Side-chain substitutions in a nanobody designed against a bacterial HEAT repeat protein

The starting design is a nanobody (VHH) that sits against a helical face of a bacterial HEAT repeat domain-containing protein, using both its CDR loops and its framework. The structures and all effects on binding are computational predictions, not measurements.

Target sequence, possibly a single domain of the protein: MFRTTSHDSALEKEEVLYRQLGSLDAEQVAVALLELSRGDVNLERAAATCLQYLNDEDRCVRQCAVNSLTVLARRGAPLDLRATIYTLQRISMNGDDLNGSIPDALVVLQGIHLSRERWVQPLQDDYA

Starting nanobody sequence: QVQLVESGGGLVQAGGSLRLSCAASGSTFNIEFIGWYRQAPGKQRELVAVISSDGSTGYADSVEGRSTISSDNAKNTVYLQLSSLKPEDTAVYYCNAVKIVDEDGDDFSVYWGQGTQVTVSS

Predicted complex (target, then binder):
């Protein structure tokens, strides 16, 4: 009797967003991606999902996927930032920077990547 | 709004040095990163160096050991010192800034300067 909590409500809201991603309306898919990136959700699943939408046929969906990835990266989602940066660079080289969204995302992701590499444990050189 | 103005570019011989400046004005609070990028003709824009609001710095492999990024917060200016310049360093150099635009950090604005040309003769 101790489970009528906000945790259960958050799980229900998260699953509503994943159902909305199945919509045939590209605007609903784009909104759901943004809401997913900001919601009380599983960050690993959300990031993997947004990566899949980088190849969507709808340009607004691709743009929102890029923007959602930068939000999730700042939130600490477990992204392979090197691979993500490479993927976005490749998409931009193939002719569509999504109206500046990819260059902007690259700036943010490269900044986050640098910051996180500096937070790793120091090298073991103290016996010198 | 943030305005960024680069200066310090020019023509230099290989092996020479340049100091690029990026002066920021406008609403400069909550800037998280300021970075330098470059774009050579026919190539994609690439990161050169970045400095974060906590003073941490990072450098691309192509310029590591030959560049230093620094800031003068009293002047709202970020500098990129380039040394041991090579002809492949020839590019337009752009400053950018990433500003956090909401309380939770979920939203960003990215600002770019207009660029300054660096030309390294062989």
């Amino acid at each position: 009797m101790f489970r009528t909590t906000s945790h259960d409500s958050a799980l229900e809201k998260e699953e509503v967003l994943y159902r909305q991603l199945g919509s045939l309306d590209a605007e609903q898919v784009a909104v759901a991606l943004l809401e997913l990136s900001r919601g009380d959700v599983n960050l690993e699943r959300a990031a993997a999902t947004c990566l899949q939408y980088l190849n969507d046929e709808d340009r607004c969906v691709r743009q929102c996927a890029v923007n959602s990835l930068t939000v999730l990266a700042r939130r600490g989602a477990p992204l392979d930032l090197r691979a993500t940066i490479y993927t976005l660079q490749r998409i931009s080289m193939n002719g569509d920077d999504l109206n500046g969204s990819i260059p902007d995302a690259l700036v943010v992701l490269q900044g986050i990547h640098l910051s996180r590499e500096r937070w790793v444990q120091p090298l073991q050189d103290d016996y010198a | 709004q943030v305005q960024l103005v680069e200066s310090g570019g020019g023509l230099v011989q290989a092996g020479g040095s340049l100091r690029l400046s990026c002066a920021a004005s406008g609403s400069t609070f909550n800037i998280e990163f300021i970075g330098w990028y470059r774009q050579a003709p026919g190539k994609q824009r690439e990161l050169v160096a970045v400095i974060s609001s906590d003073g941490s710095t990072g450098y691309a492999d192509s310029v590591e050991g030959r560049s230093t990024i620094s800031s003068d917060n009293a002047k709202n200016t970020v500098y990129l010192q380039l040394s041991s310049l090579k002809p492949e360093d020839t590019a337009v150099y752009y400053c950018n800034a990433v500003k956090i635009v909401d309380e939770d950090g979920d939203d960003f604005s990215v600002y770019w300067g207009q660029g300054t040309q660096v030309t390294v003769s062989s």

Residues are numbered sequentially along each chain, not by an antibody scheme. In the binder's CDR1, Glu32 forms a salt bridge with target Arg74, and Phe33 rests on target Gly111 and Ile112. From CDR2, Val50 contacts target Leu114. CDR3 residues, including Val98, Ile100, Phe108 and Val110, cover target Thr70, Arg74, Asp104, Val107 and Val108. The framework's Tyr37, Gln44, Leu47 and Trp112 add contacts across target Met93, Val107 and Gln110. Each variant below carries one binder substitution and is compared with the running best, initially this design.

With p.Phe33Met in CDR1, predicted affinity increases greatly. Methionine keeps the contact with target Gly111 but gives up Ile112, and the nanobody shifts. Binder Leu47 now reaches target Leu114 and binder Val50 reaches Gly111, while binder Tyr37 and Asn96 leave target Val107 and binder Gln44 leaves Met93. A flexible chain in place of a rigid ring may let the binder settle more comfortably against the helix. This variant becomes the running best.

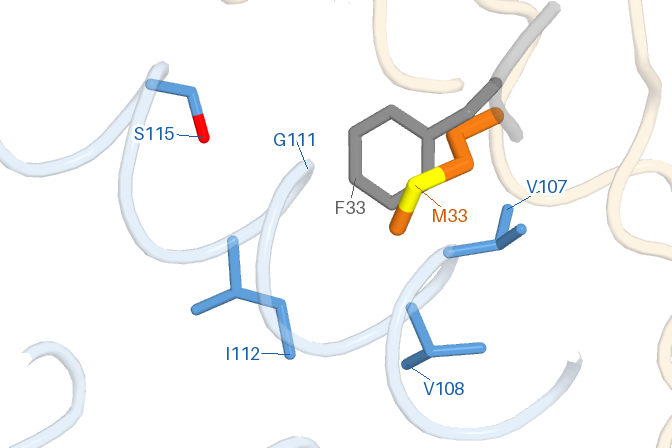
Close-up of p.Phe33Met, with the old side chain in gray, the new one in orange, and target Val107, Val108, Gly111, Ile112 and Ser115 in blue. Only one of the repeated predictions is pictured each time, with dashes for its possible hydrogen bonds; some don't hold up in repeat predictions, and the text doesn't count them.

The CDR3 substitution p.Ile100Leu leaves predicted affinity essentially unchanged. Leucine lies against target Arg74 as isoleucine does, so the position of the branch seems unimportant. A salt bridge that the running best makes between binder Asp106 and target Arg38 disappears without evident net cost. Ile100 is retained.

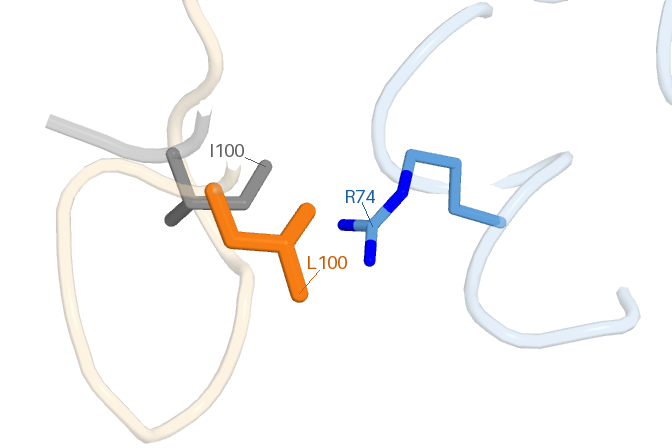
Close-up of p.Ile100Leu with target Arg74.

In CDR2, p.Ser52Tyr ranks worse. Serine only grazes target Ser115, whereas tyrosine presses against Gly111 and Ser115 and hydrogen-bonds to their backbone. Binder Tyr37 and Gln44 also regain contacts, but binder Val50 loses target Gly111 and Leu114, and binder Ile100 loses Arg74. The rigid ring appears to win its contacts at the expense of more useful ones, and Ser52 stays.

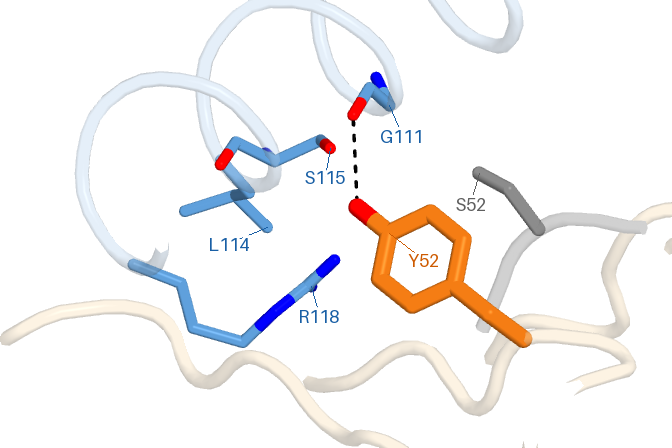
Close-up of p.Ser52Tyr with target Gly111, Leu114, Ser115 and Arg118.

The modelled interface deteriorates sharply with p.Gly58Ile, also in CDR2. Glycine makes only marginal contact with target Leu114 and Ser115. Isoleucine reaches Leu114, but the pose moves, taking binder Leu47 off target Gln110 and Leu114 and binder Val50 off Gly111. There may be too little room for a branched side chain, so that it displaces neighbours already covering this patch. Gly58 is kept.

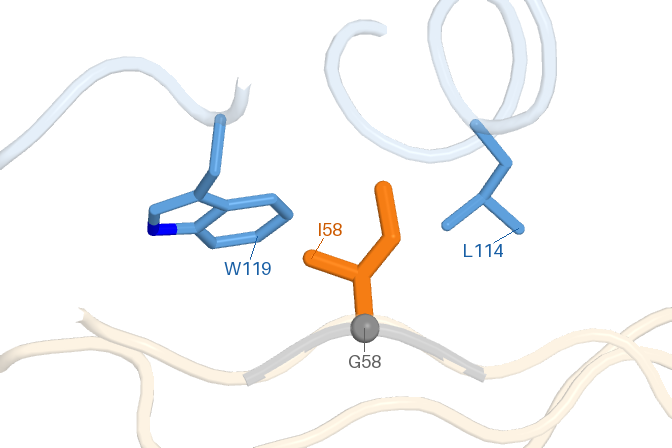
Close-up of p.Gly58Ile with target Leu114 and Trp119, the old binder laid onto the new pose.

The variant carrying p.Val50Ile is predicted to bind more weakly. Valine at this CDR2 position spans target Gly111 and Leu114, while isoleucine holds only Leu114. As the nanobody shifts, binder Tyr37, Gln44 and Asn96 recover their starting contacts, but binder Ile100 and Asp106 part from target Arg74 and Arg38, respectively. One extra carbon seems enough to disturb a close fit, and the substitution is dropped.

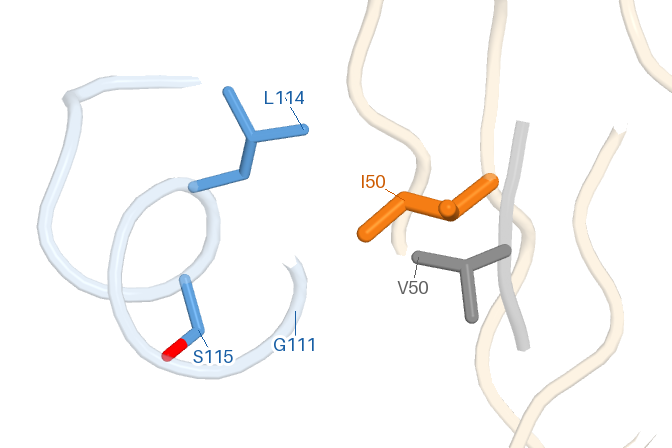
Close-up of p.Val50Ile with target Gly111, Leu114 and Ser115.

At the same position, p.Val50Ala causes a large decrease in predicted affinity. The variant cannot be placed reliably on the target, so its contacts are unknown. Alanine is presumably too short to cover target Gly111 and Leu114. Together with the isoleucine result, this suggests a site closely matched to valine, which remains in place.

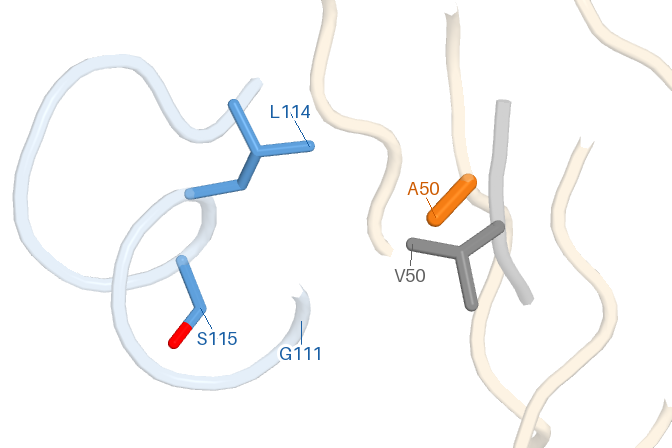
Close-up of p.Val50Ala with target Gly111, Leu114 and Ser115.

For p.Val110Leu in CDR3, the predicted binding is much weaker. Both valine and leucine contact target Asp104 and Val107, so the contacts do not explain the decrease. Valine's compact shape, or its preference for an extended backbone, may matter here. The running best keeps Val110.

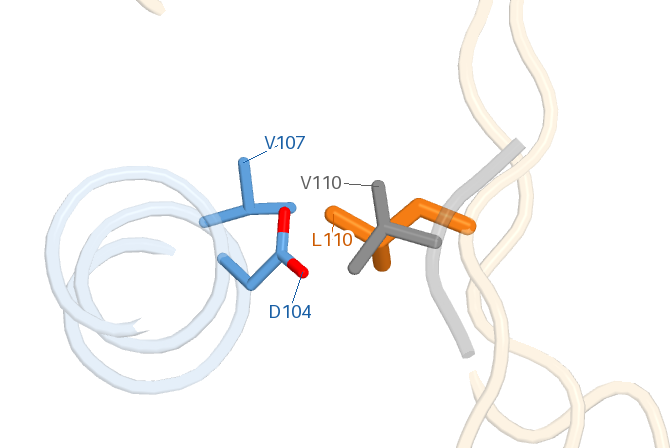
Close-up of p.Val110Leu with target Asp104 and Val107.

The variant with p.Phe108Leu ranks about level with the running best. Phenylalanine at this CDR3 position lies across target Thr70, Asp104 and Val108, and leucine retains only Val108. Nonpolar bulk against that valine may be the important feature, with the ring's wider reach adding little. The substitution is not carried forward.

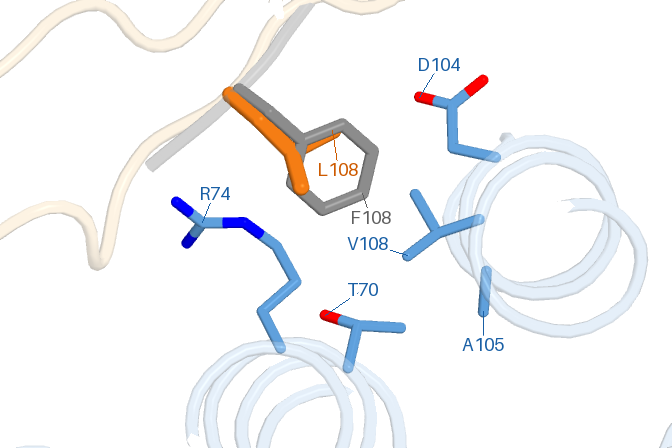
Close-up of p.Phe108Leu with target Thr70, Arg74, Asp104, Ala105 and Val108.

Predicted affinity falls steeply with p.Asn96Gln, at the base of CDR3. Asparagine scarcely reaches target Val107 in the running best, and the glutamine variant has no dependable binding orientation from which to read contacts. The longer side chain may crowd the interface or disturb the foot of the loop. Asn96 is retained.

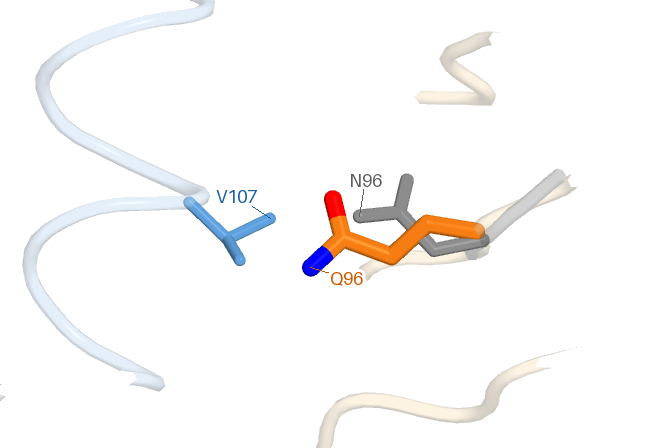
Close-up of p.Asn96Gln with target Val107, the variant laid onto the earlier design's pose.

Returning to position 110, p.Val110Tyr ranks far worse. Tyrosine keeps target Asp104 but exchanges Val107 for Val108, and the binder moves. Despite some new contacts, including binder Tyr37 and Asn96 on target Val107, binder Val50 loses Leu114, binder Phe108 loses Asp104, and the salt bridge to target Arg38 breaks. As with leucine, a side chain larger than valine seems poorly accommodated, and Val110 stays.

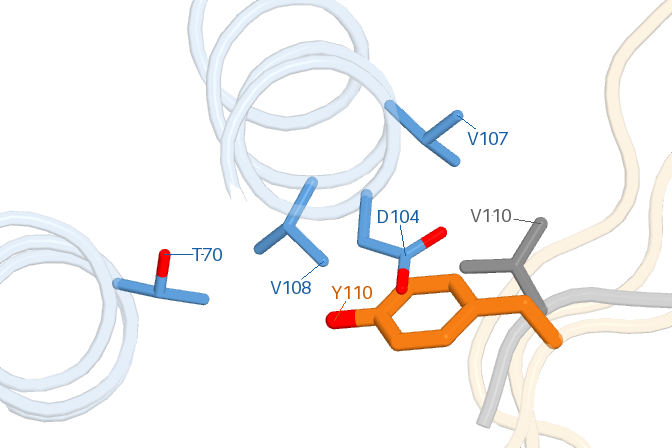
Close-up of p.Val110Tyr with target Thr70, Asp104, Val107 and Val108.

With p.Ile100Glu, the modelled interface neither improves nor deteriorates appreciably. Glutamate could in principle pair with target Arg74, but it merely brushes the residue that isoleucine lies against. Meanwhile, binder Phe108 gains contact with Arg74 and binder Met33 with target Val108, which may compensate. Position 100 appears tolerant of both shape and charge, and the running best is unchanged.

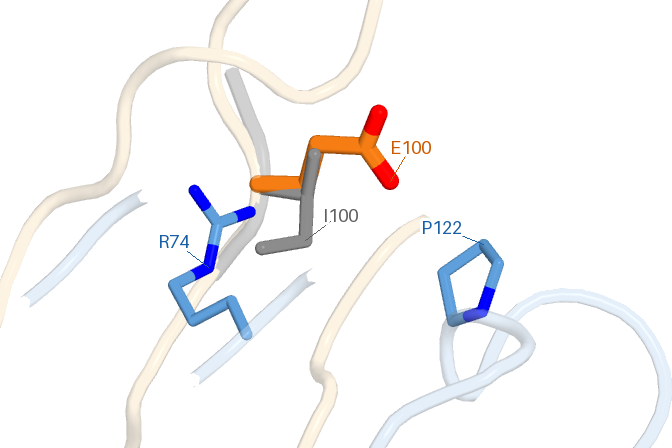
Close-up of p.Ile100Glu with target Arg74 and Pro122, the old binder laid onto the new pose.

The substitution p.Phe108Ser is predicted to bind far more weakly. The ring that covers target Thr70, Asp104 and Val108 is gone, and no well-defined complex emerges. Since leucine is tolerated, the likely problem is the loss of hydrophobic bulk rather than of aromatic character. Phe108 remains.

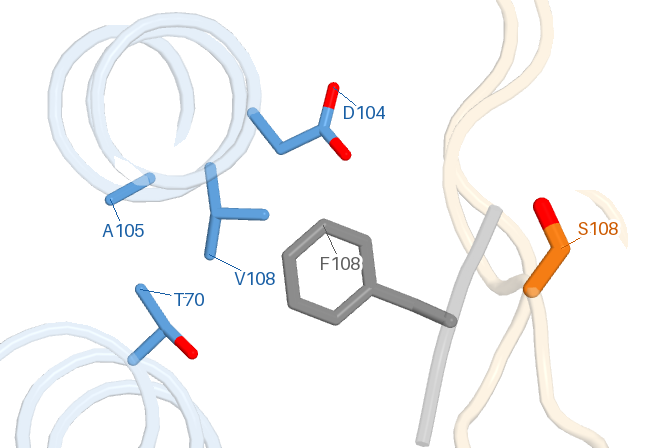
Close-up of p.Phe108Ser with target Thr70, Asp104, Ala105 and Val108.

Introducing p.Asn96His decreases predicted affinity. Histidine makes fuller contact with target Val107 than asparagine does, and binder Tyr37 joins it there, but binder Asp106 loses its salt bridge to target Arg38. That loss need not be the cause, as it also accompanies the neutral p.Ile100Leu. The glutamine and histidine results together suggest that position 96 has little room to grow, and asparagine is kept.

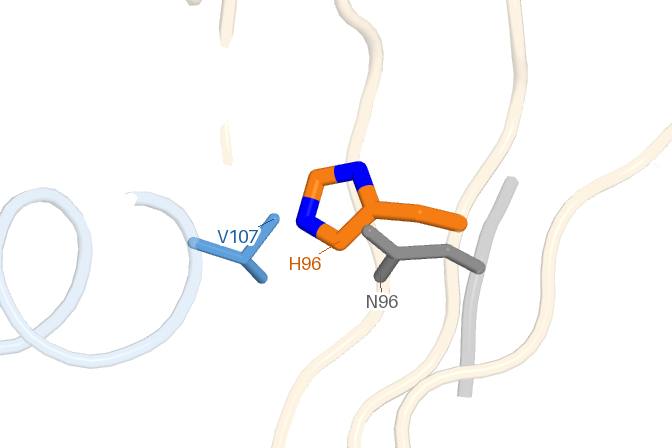
Close-up of p.Asn96His with target Val107.

With p.Ser52Arg, the modelled interface improves. Arginine turns serine's glancing contact with target Ser115 into close packing, with no evident change elsewhere and no new salt bridge. Unlike the tyrosine ring, its slender, flexible chain can apparently reach the helix without dislodging binder Val50. This variant, carrying Met33 and Arg52, becomes the running best.

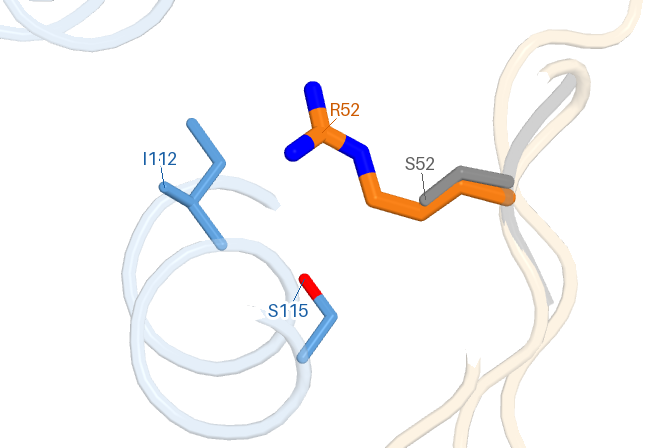
Close-up of p.Ser52Arg with target Ile112 and Ser115.

The CDR3 variant p.Asp106Tyr is predicted to bind more tightly. Aspartate lies against target Arg38 and forms a salt bridge with it. Tyrosine packs against both Arg38 and Val71, hydrogen-bonds to the backbone of Arg38, and makes a backbone hydrogen bond with target Arg74. The neighbouring binder Asp107 takes over the salt bridge, so the benefit plausibly comes from adding aromatic packing and hydrogen bonds while preserving the charge pair. The substitution is adopted.

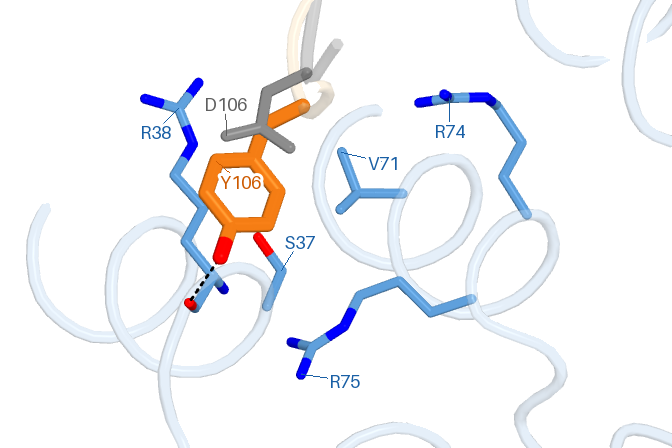
Close-up of p.Asp106Tyr with target Ser37, Arg38, Val71, Arg74 and Arg75.

The best design overall combines p.Phe33Met, p.Ser52Arg and p.Asp106Tyr. It ranks far better than the starting design, and its interface is predicted with confidence.

Final nanobody sequence: QVQLVESGGGLVQAGGSLRLSCAASGSTFNIEMIGWYRQAPGKQRELVAVIRSDGSTGYADSVEGRSTISSDNAKNTVYLQLSSLKPEDTAVYYCNAVKIVDEDGYDFSVYWGQGTQVTVSS

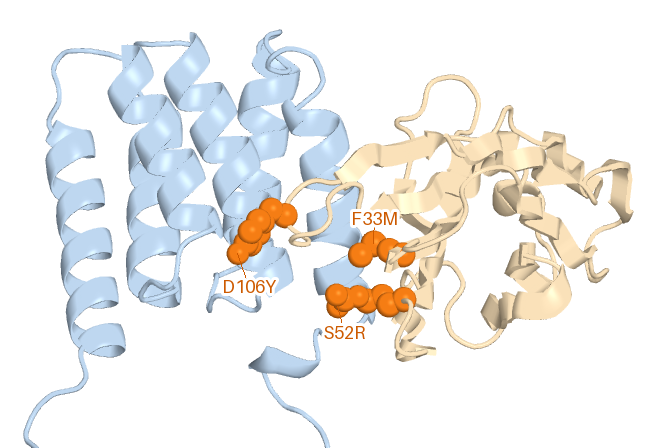
The whole final complex, with the target in pale blue, the binder in pale orange, and the side chains that differ from the start as orange spheres.

Against this target, the predictions favor closely fitted, mostly nonpolar side chains along the helical surface from target Asp104 to Ser115. Binder position 33 suits a flexible methionine over target Val108 and Gly111, and position 50 suits valine over Gly111 and Leu114, with binder Leu47 alongside. Position 108 calls for a sizeable hydrophobic residue, phenylalanine or leucine, against target Val108. Position 110 does best with a compact valine on target Asp104 and Val107, and position 52 with a long, flexible arginine on Ser115.

Around target Arg38 and Arg74, the favored arrangement pairs the acidic binder residues Asp107 and Glu32 with those respective arginines and adds a tyrosine at position 106 for packing and hydrogen bonds. Binder position 100 is permissive, accepting isoleucine, leucine or glutamate.

The predictions argue against the larger side chains tried at binder positions 50, 58, 96 and 110, against alanine at 50 or serine at 108, and against tyrosine at 52. Added contact is not a sufficient guide: several variants that restore binder Tyr37 to target Val107 rank worse, and a new contact appears to help most when it leaves the surrounding fit intact.